Biochemist: A phosphoryl-carrying histidine is the signature of HPt domains. Our target is the HPt domain-containing protein of Aurantimonas manganoxydans, and the binder is a nanobody, numbered sequentially rather than by an antibody scheme.

The target reads: MVSLAHSLPDDAFPPAGEGALRSPSGQRPIDLVHLARQTAGDRSLEREVLGLFVRHLQLVGVRLETAGGLELRQIAHTLKGACRNVGAFPLADAAEASERSGFDAASLAALRAEVDETLGFVTRLAR

The starting nanobody reads: QVQLQESGGGLVQAGGSLRLSCAASGHTLLIGAMGWFRQAPGKEREFVGAITWSDGSTSYADSVKDRFTISRDNAKNTVYLEMNNLKPEDTAVYYCAAELFATYPLSVRSDYQYWGQGTQVTVSS

A model of the two together, with the target as the first chain:
């Protein structure tokens, strides 16, 4: 936990190729321009926000393994909001798709995969 | 980075009403939920209620539900706690708190990163 918050230096961005880990559509797991707007370019705030987001995604990943019913709806709803706030739009879309499908197996599998991809992206962004 | 300022506390007779306000400033666009906690002398800080920023969903402690109402004004970045039918047991310092990523249950104190300085509410018997 400590290492991620300290691993996002103020002036370091990954090379362009590393930041484009998602799909042929070219959509990154986090829209970094959006995040910069939300934080008004404050790099210390960006590090704090991303560190807290990593912890949130780790919790969500664990809870999705066992959740059902009302808990699944709560996880998806709050995840959707958190993701839109930081610019994790593909993950927000996956959460919304799961809600619309009534949490069918295919949409849940896609949601779990997107959580993992987004978590991996933020972690690599820190490295 | 986010600063919270409570106001509206004071002395009120049992059965009375009081409205607390909590104004958020700084990087407030990132707030996911805001809530109220209270601490009576010699007791631990306990959850009162919270509201999510995105859709206004509320959660309340059992001891205050049906008497307290939380609302928000997004344009002013302010959350309100409307307290009715106050009891001496409601006497406490009331703290406003905020978390960046709303996480259920909203009652978990350690999920809140930003805290106000508190406002005293005293309910006379």
């Amino acid at each position: 936990m400590v290492s991620l918050a300290h691993s996002l230096p103020d002036d370091a961005f990954p090379p362009a190729g590393e930041g484009a880990l998602r799909s042929p559509s070219g959509q990154r797991p986090i829209d970094l321009v959006h995040l910069a707007r939300q934080t008004a370019g404050d790099r210390s705030l960006e590090r704090e926000v991303l560190g807290l987001f990593v912890r949130h995604l780790q919790l969500v990943g664990v809870r999705l393994e066992t959740a059902g019913g009302l808990e699944l709806r709560q996880i998806a709803h709050t995840l959707k909001g958190a993701c839109r706030n930081v610019g994790a739009f593909p993950l927000a879309d996956a959460a919304e798709a799961s809600e619309r499908s009534g949490f069918d197996a295919a949409s849940l599998a896609a949601l779990r995969a997107e959580v993992d991809e987004t978590l991996g992206f933020v972690t690599r962004l820190a490295r | 980075q986010v600063q919270l300022q409570e106001s509206g506390g004071g002395l009120v007779q049992a059965g009375g009403s009081l409205r607390l306000s909590c104004a958020a400033s700084g990087h407030t666009l990132l707030i996911g939920a805001m809530g109220w906690f209270r601490q009576a002398p010699g007791k631990e800080r306990e959850f009162v209620g919270a509201i999510t920023w995105s859709d206004g969903s509320t959660s309340y402690a059992d001891s205050v539900k049906d008497r307290f109402t939380i609302s928000r004004d997004n344009a002013k970045n302010t959350v309100y706690l409307e307290m009715n039918n106050l009891k001496p047991e409601d006497t406490a310092v009331y703290y406003c708190a905020a978390e960046l990523f709303a996480t259920y249950p909203l009652s978990v104190r350690s999920d809140y990163q930003y805290w106000g300085q508190g406002t005293q509410v005293t309910v006379s018997s």

How do they meet?

Structural biologist: Every structure and outcome here is computed, not measured. The site is mostly helical. The nanobody's CDR1 lies against target Q38 and L45, CDR2 hydrogen-bonds to target H77, and CDR3 covers target L52, F53 and H56, extending to R63 and T78. Each mutant is compared with the template, the best design so far.

Biochemist: What does F101V do in CDR3?

Structural biologist: It is predicted to improve binding and becomes the template. Valine keeps phenylalanine's contacts with target L52, F53 and H56 but gives up A82 and V86. Meanwhile, in CDR1, the L29 backbone hydrogen-bonds to target Q38, and L30 reaches target T39 and V49. The smaller side chain may let that loop settle closer.

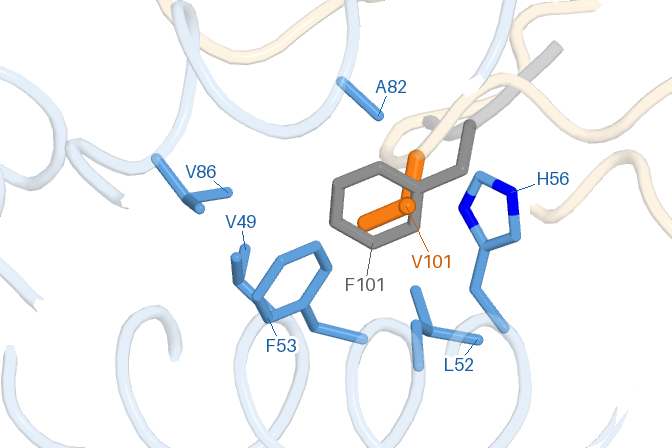
F101V near target L52, F53 and H56, with the old side chain gray, the new one orange and target residues blue. Only one of the repeated predictions is pictured each time, with dashes for its possible hydrogen bonds; the discussion ignores those that don't recur across predictions.

Biochemist: And H27F+D111H?

Structural biologist: The calculation disfavors it, so the template stays. In CDR1, phenylalanine loses histidine's contact with target L45. In CDR3, H111 gives up aspartate's salt bridge to target R55 and only grazes L59. Either loss could be responsible.

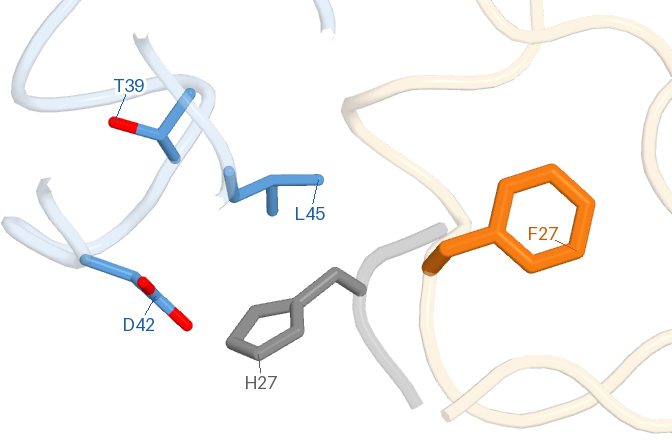
H27F beside target T39, D42 and L45.

Biochemist: How about Y104W in CDR3?

Structural biologist: It is about level by the score and is not adopted. Tryptophan keeps the backbone hydrogen bond to target R63 and the packing on Q74 and I75, though not T78. Either aromatic ring seems to suit this surface.

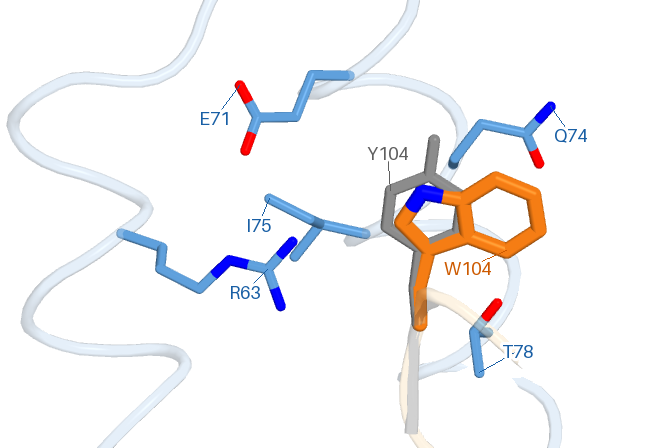
Y104W among target R63, Q74, I75 and T78.

Biochemist: What about its neighbor, P105D?

Structural biologist: That mutant is predicted to bind worse and is dropped. Proline only brushes target R63, and aspartate makes no lasting contact despite its complementary charge. The nanobody's Y104 now rests against R63 but loses its backbone hydrogen bond there, so proline's rigid ring may help shape the loop.

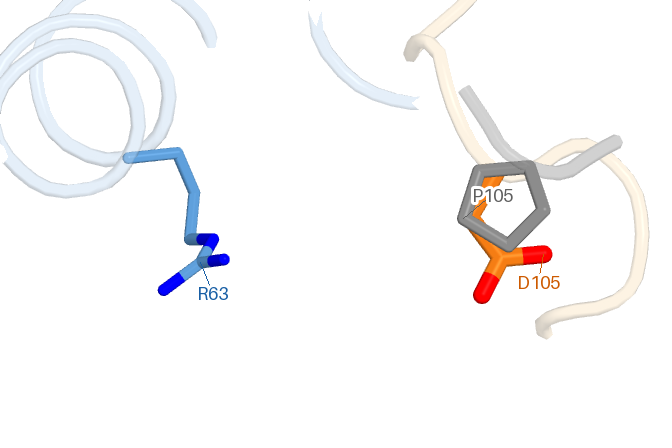
P105D near target R63.

Biochemist: How does Y104L fare?

Structural biologist: It is strongly disfavored by the calculation, and tyrosine stays. The prediction finds no reliable placement for the nanobody, so there are no new contacts to read. Perhaps branched leucine cannot replace a flat ring across target Q74, I75 and T78.

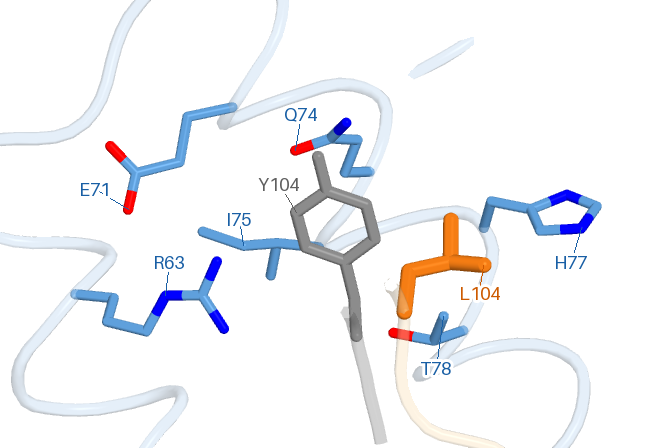
Y104L with target R63, Q74, I75 and T78.

Biochemist: What happens with A102G+D111I, both in CDR3?

Structural biologist: The pair is far inferior by the score and is discarded. Alanine lightly touches target H56, T78 and A82, glycine only H56, and isoleucine cannot keep the salt bridge to R55. The nanobody's L100 also leaves target L52, and Y104 loses its bond to target R63. A looser loop, the missing charge or both could be the cause.

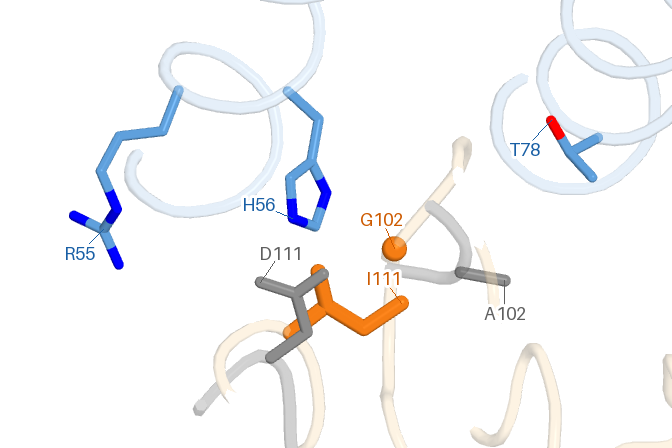
A102G+D111I with target R55, H56 and T78.

Biochemist: And H27Q+Y104W?

Structural biologist: This one is predicted to bind better, and both mutations enter the template. Glutamine keeps the packing on target L45, and its amide adds a hydrogen bond to D42, in a target loop. Tryptophan again meets target R63, Q74 and I75. Since Y104W alone makes little difference, H27Q is the likelier source of the gain.

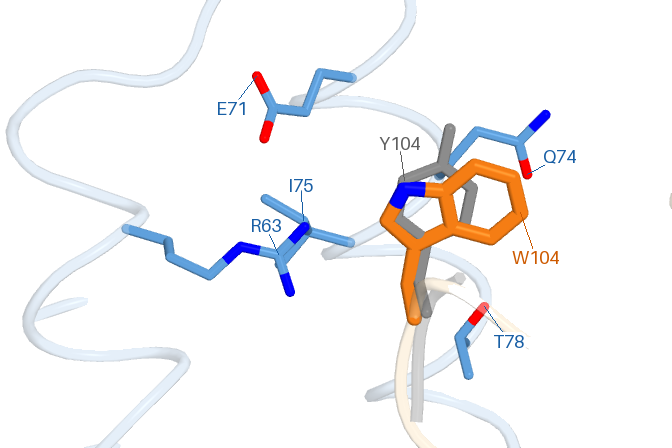
Y104W, as part of H27Q+Y104W, beside target R63, Q74 and I75.

Biochemist: What comes of L100D in CDR3?

Structural biologist: It is predicted to impair binding severely, so leucine remains. Leucine rests on target L52, whereas the mutant yields no trustworthy arrangement of the complex. A carboxylate is probably unwelcome against that nonpolar side chain and near the target's acidic E48.

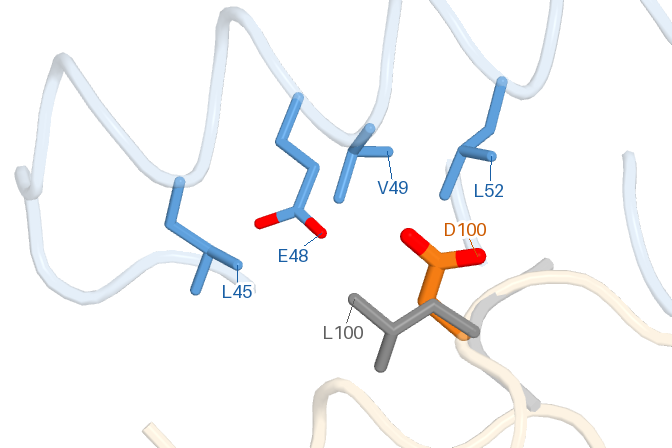
L100D laid onto the template's pose, near target E48, V49 and L52.

Biochemist: What about L30I in CDR1?

Structural biologist: The calculation favors it, and it joins the template. Isoleucine keeps target Q38, T39 and V49, lets go of L45 and V86, and meets N85 through a backbone hydrogen bond. Elsewhere, the nanobody's S54, L100 and V101 pick up target G81, E48 and L52, respectively. Branching near the backbone may seat the loops better.

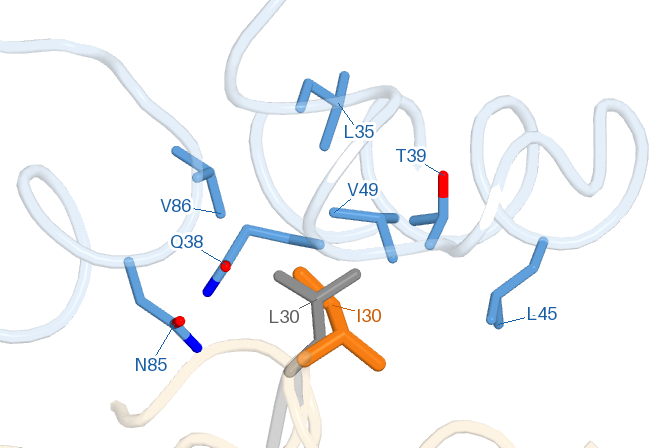
L30I among target Q38, T39, V49 and N85.

Biochemist: How does L100M+T103W do in CDR3?

Structural biologist: It is predicted to bind much worse and is set aside. Methionine adds target V49 and a backbone bond to N85. Tryptophan keeps threonine's hydrogen bond to target H56 and spreads onto L57, V60, T78 and A82. But the nanobody's I30 loses target Q38 and V49, so the added bulk may displace CDR1. Neither mutation can be blamed alone.

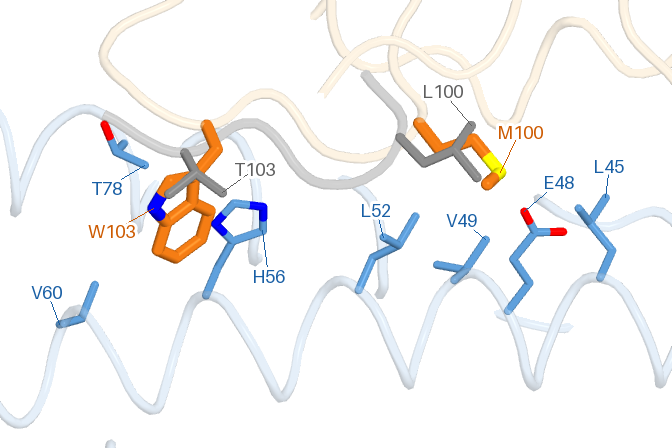
L100M+T103W with target V49, L52, H56, V60 and T78.

Biochemist: And W104S?

Structural biologist: It is inferior by the score, and the template keeps tryptophan. Serine retains the backbone bond to target R63 and touches T78, but cannot reach Q74 or I75. The nanobody's T103 also loses its hydrogen bond to target H56. The ring's coverage appears to matter.

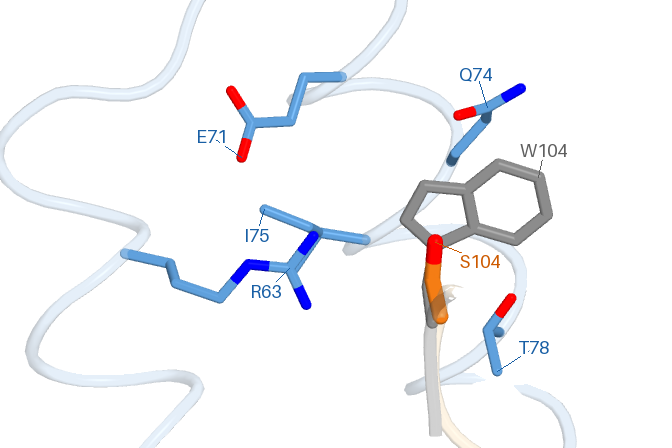
W104S near target R63, Q74, I75 and T78.

Biochemist: What does L29Y+I30F do in CDR1?

Structural biologist: The calculation heavily disfavors it, leaving the template unchanged. Tyrosine's backbone bonds to target N85 instead of Q38. Phenylalanine adds packing on target L35 and L45, but positions 30 and 31 both lose their backbone bonds to N85. The two rings together may push the loop out of register.

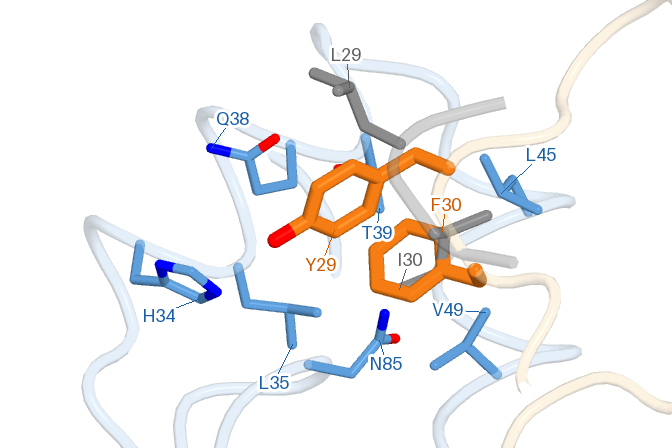
L29Y+I30F among target L35, Q38, L45 and N85.

Biochemist: What about V101F on the present template?

Structural biologist: It is predicted to impair binding greatly, so valine stays. Phenylalanine regains target A82 and V86, while the nanobody's L29 loses its bond to target Q38 and I30 comes off target Q38 and T39. This mirrors F101V, supporting the idea that bulk here comes at CDR1's expense.

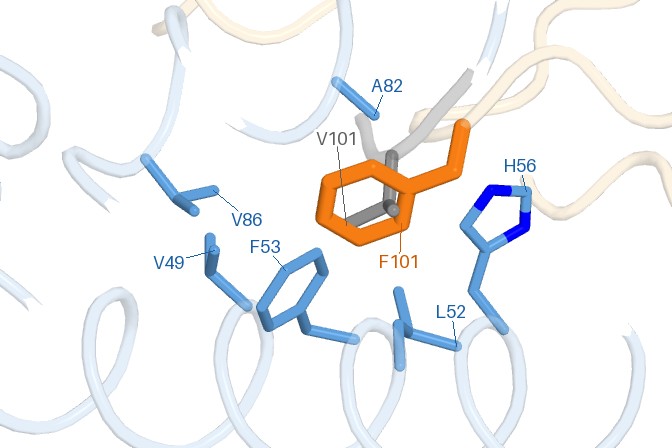
V101F with target L52, F53, H56, A82 and V86.

Biochemist: And W104G?

Structural biologist: It is far inferior by the score and is not kept. Glycine only skims target R63 and T78, losing both the ring's packing and the backbone bond, possibly through added flexibility. A new backbone bond from the nanobody's T103 to target T78 does not appear to compensate.

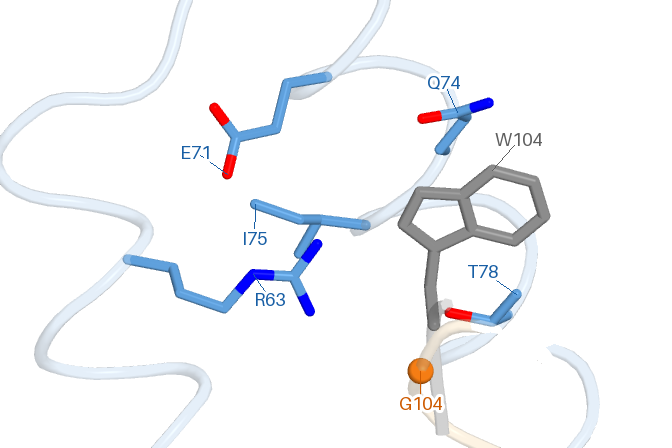
W104G beside target R63, Q74, I75 and T78.

Biochemist: How does I30L+S54T fare?

Structural biologist: The calculation disfavors it, and the template stands. Leucine gains packing on target N85 and V86 but loses T39, while threonine in CDR2 touches target G81 just as serine does. The CDR3 contacts with target E48 and L52 gained with L30I disappear, as does the hydrogen bond from T103 to target H56. That points toward I30L, though S54T may contribute.

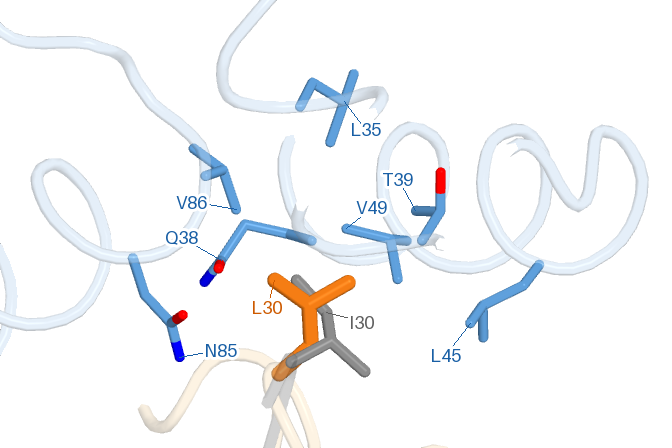
I30L, as part of I30L+S54T, near target Q38, T39, N85 and V86.

Biochemist: Which design comes out best overall?

Structural biologist: The one carrying H27Q+L30I+F101V+Y104W. It is predicted to bind far better than the starting nanobody, and its interface is modelled with confidence.

Its sequence is: QVQLQESGGGLVQAGGSLRLSCAASGQTLIIGAMGWFRQAPGKEREFVGAITWSDGSTSYADSVKDRFTISRDNAKNTVYLEMNNLKPEDTAVYYCAAELVATWPLSVRSDYQYWGQGTQVTVSS

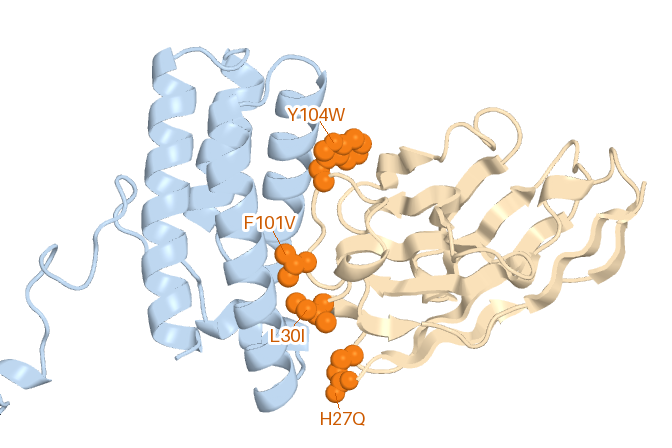
The final complex, with the target pale blue, the nanobody pale orange and side chains that differ from the start as orange spheres.

Biochemist: So what does this target want from a binder?

Structural biologist: In CDR1, the predictions favor glutamine at 27 for target D42 and L45, isoleucine at 30 for target Q38, T39 and V49, and backbone hydrogen bonds from positions 29 to 31 to target Q38 and N85. In CDR2, S54 and D55 meet target G81 and H77.

In CDR3, they favor nonpolar leucine at 100 on target L52, compact valine at 101 against target L52, F53 and H56, and an aromatic ring at 104 over target Q74 and I75, with its backbone bonded to R63. Proline at 105 is worth keeping. So, probably, are T103 for target H56 and D111 for target R55, though both change only in double mutants.

The predictions argue against aspartate at 100 or 105, phenylalanine at 101, and leucine, serine or glycine at 104. They also discourage paired bulky mutations at 29 and 30 or at 100 and 103, where extra local packing comes with lost CDR1 contacts.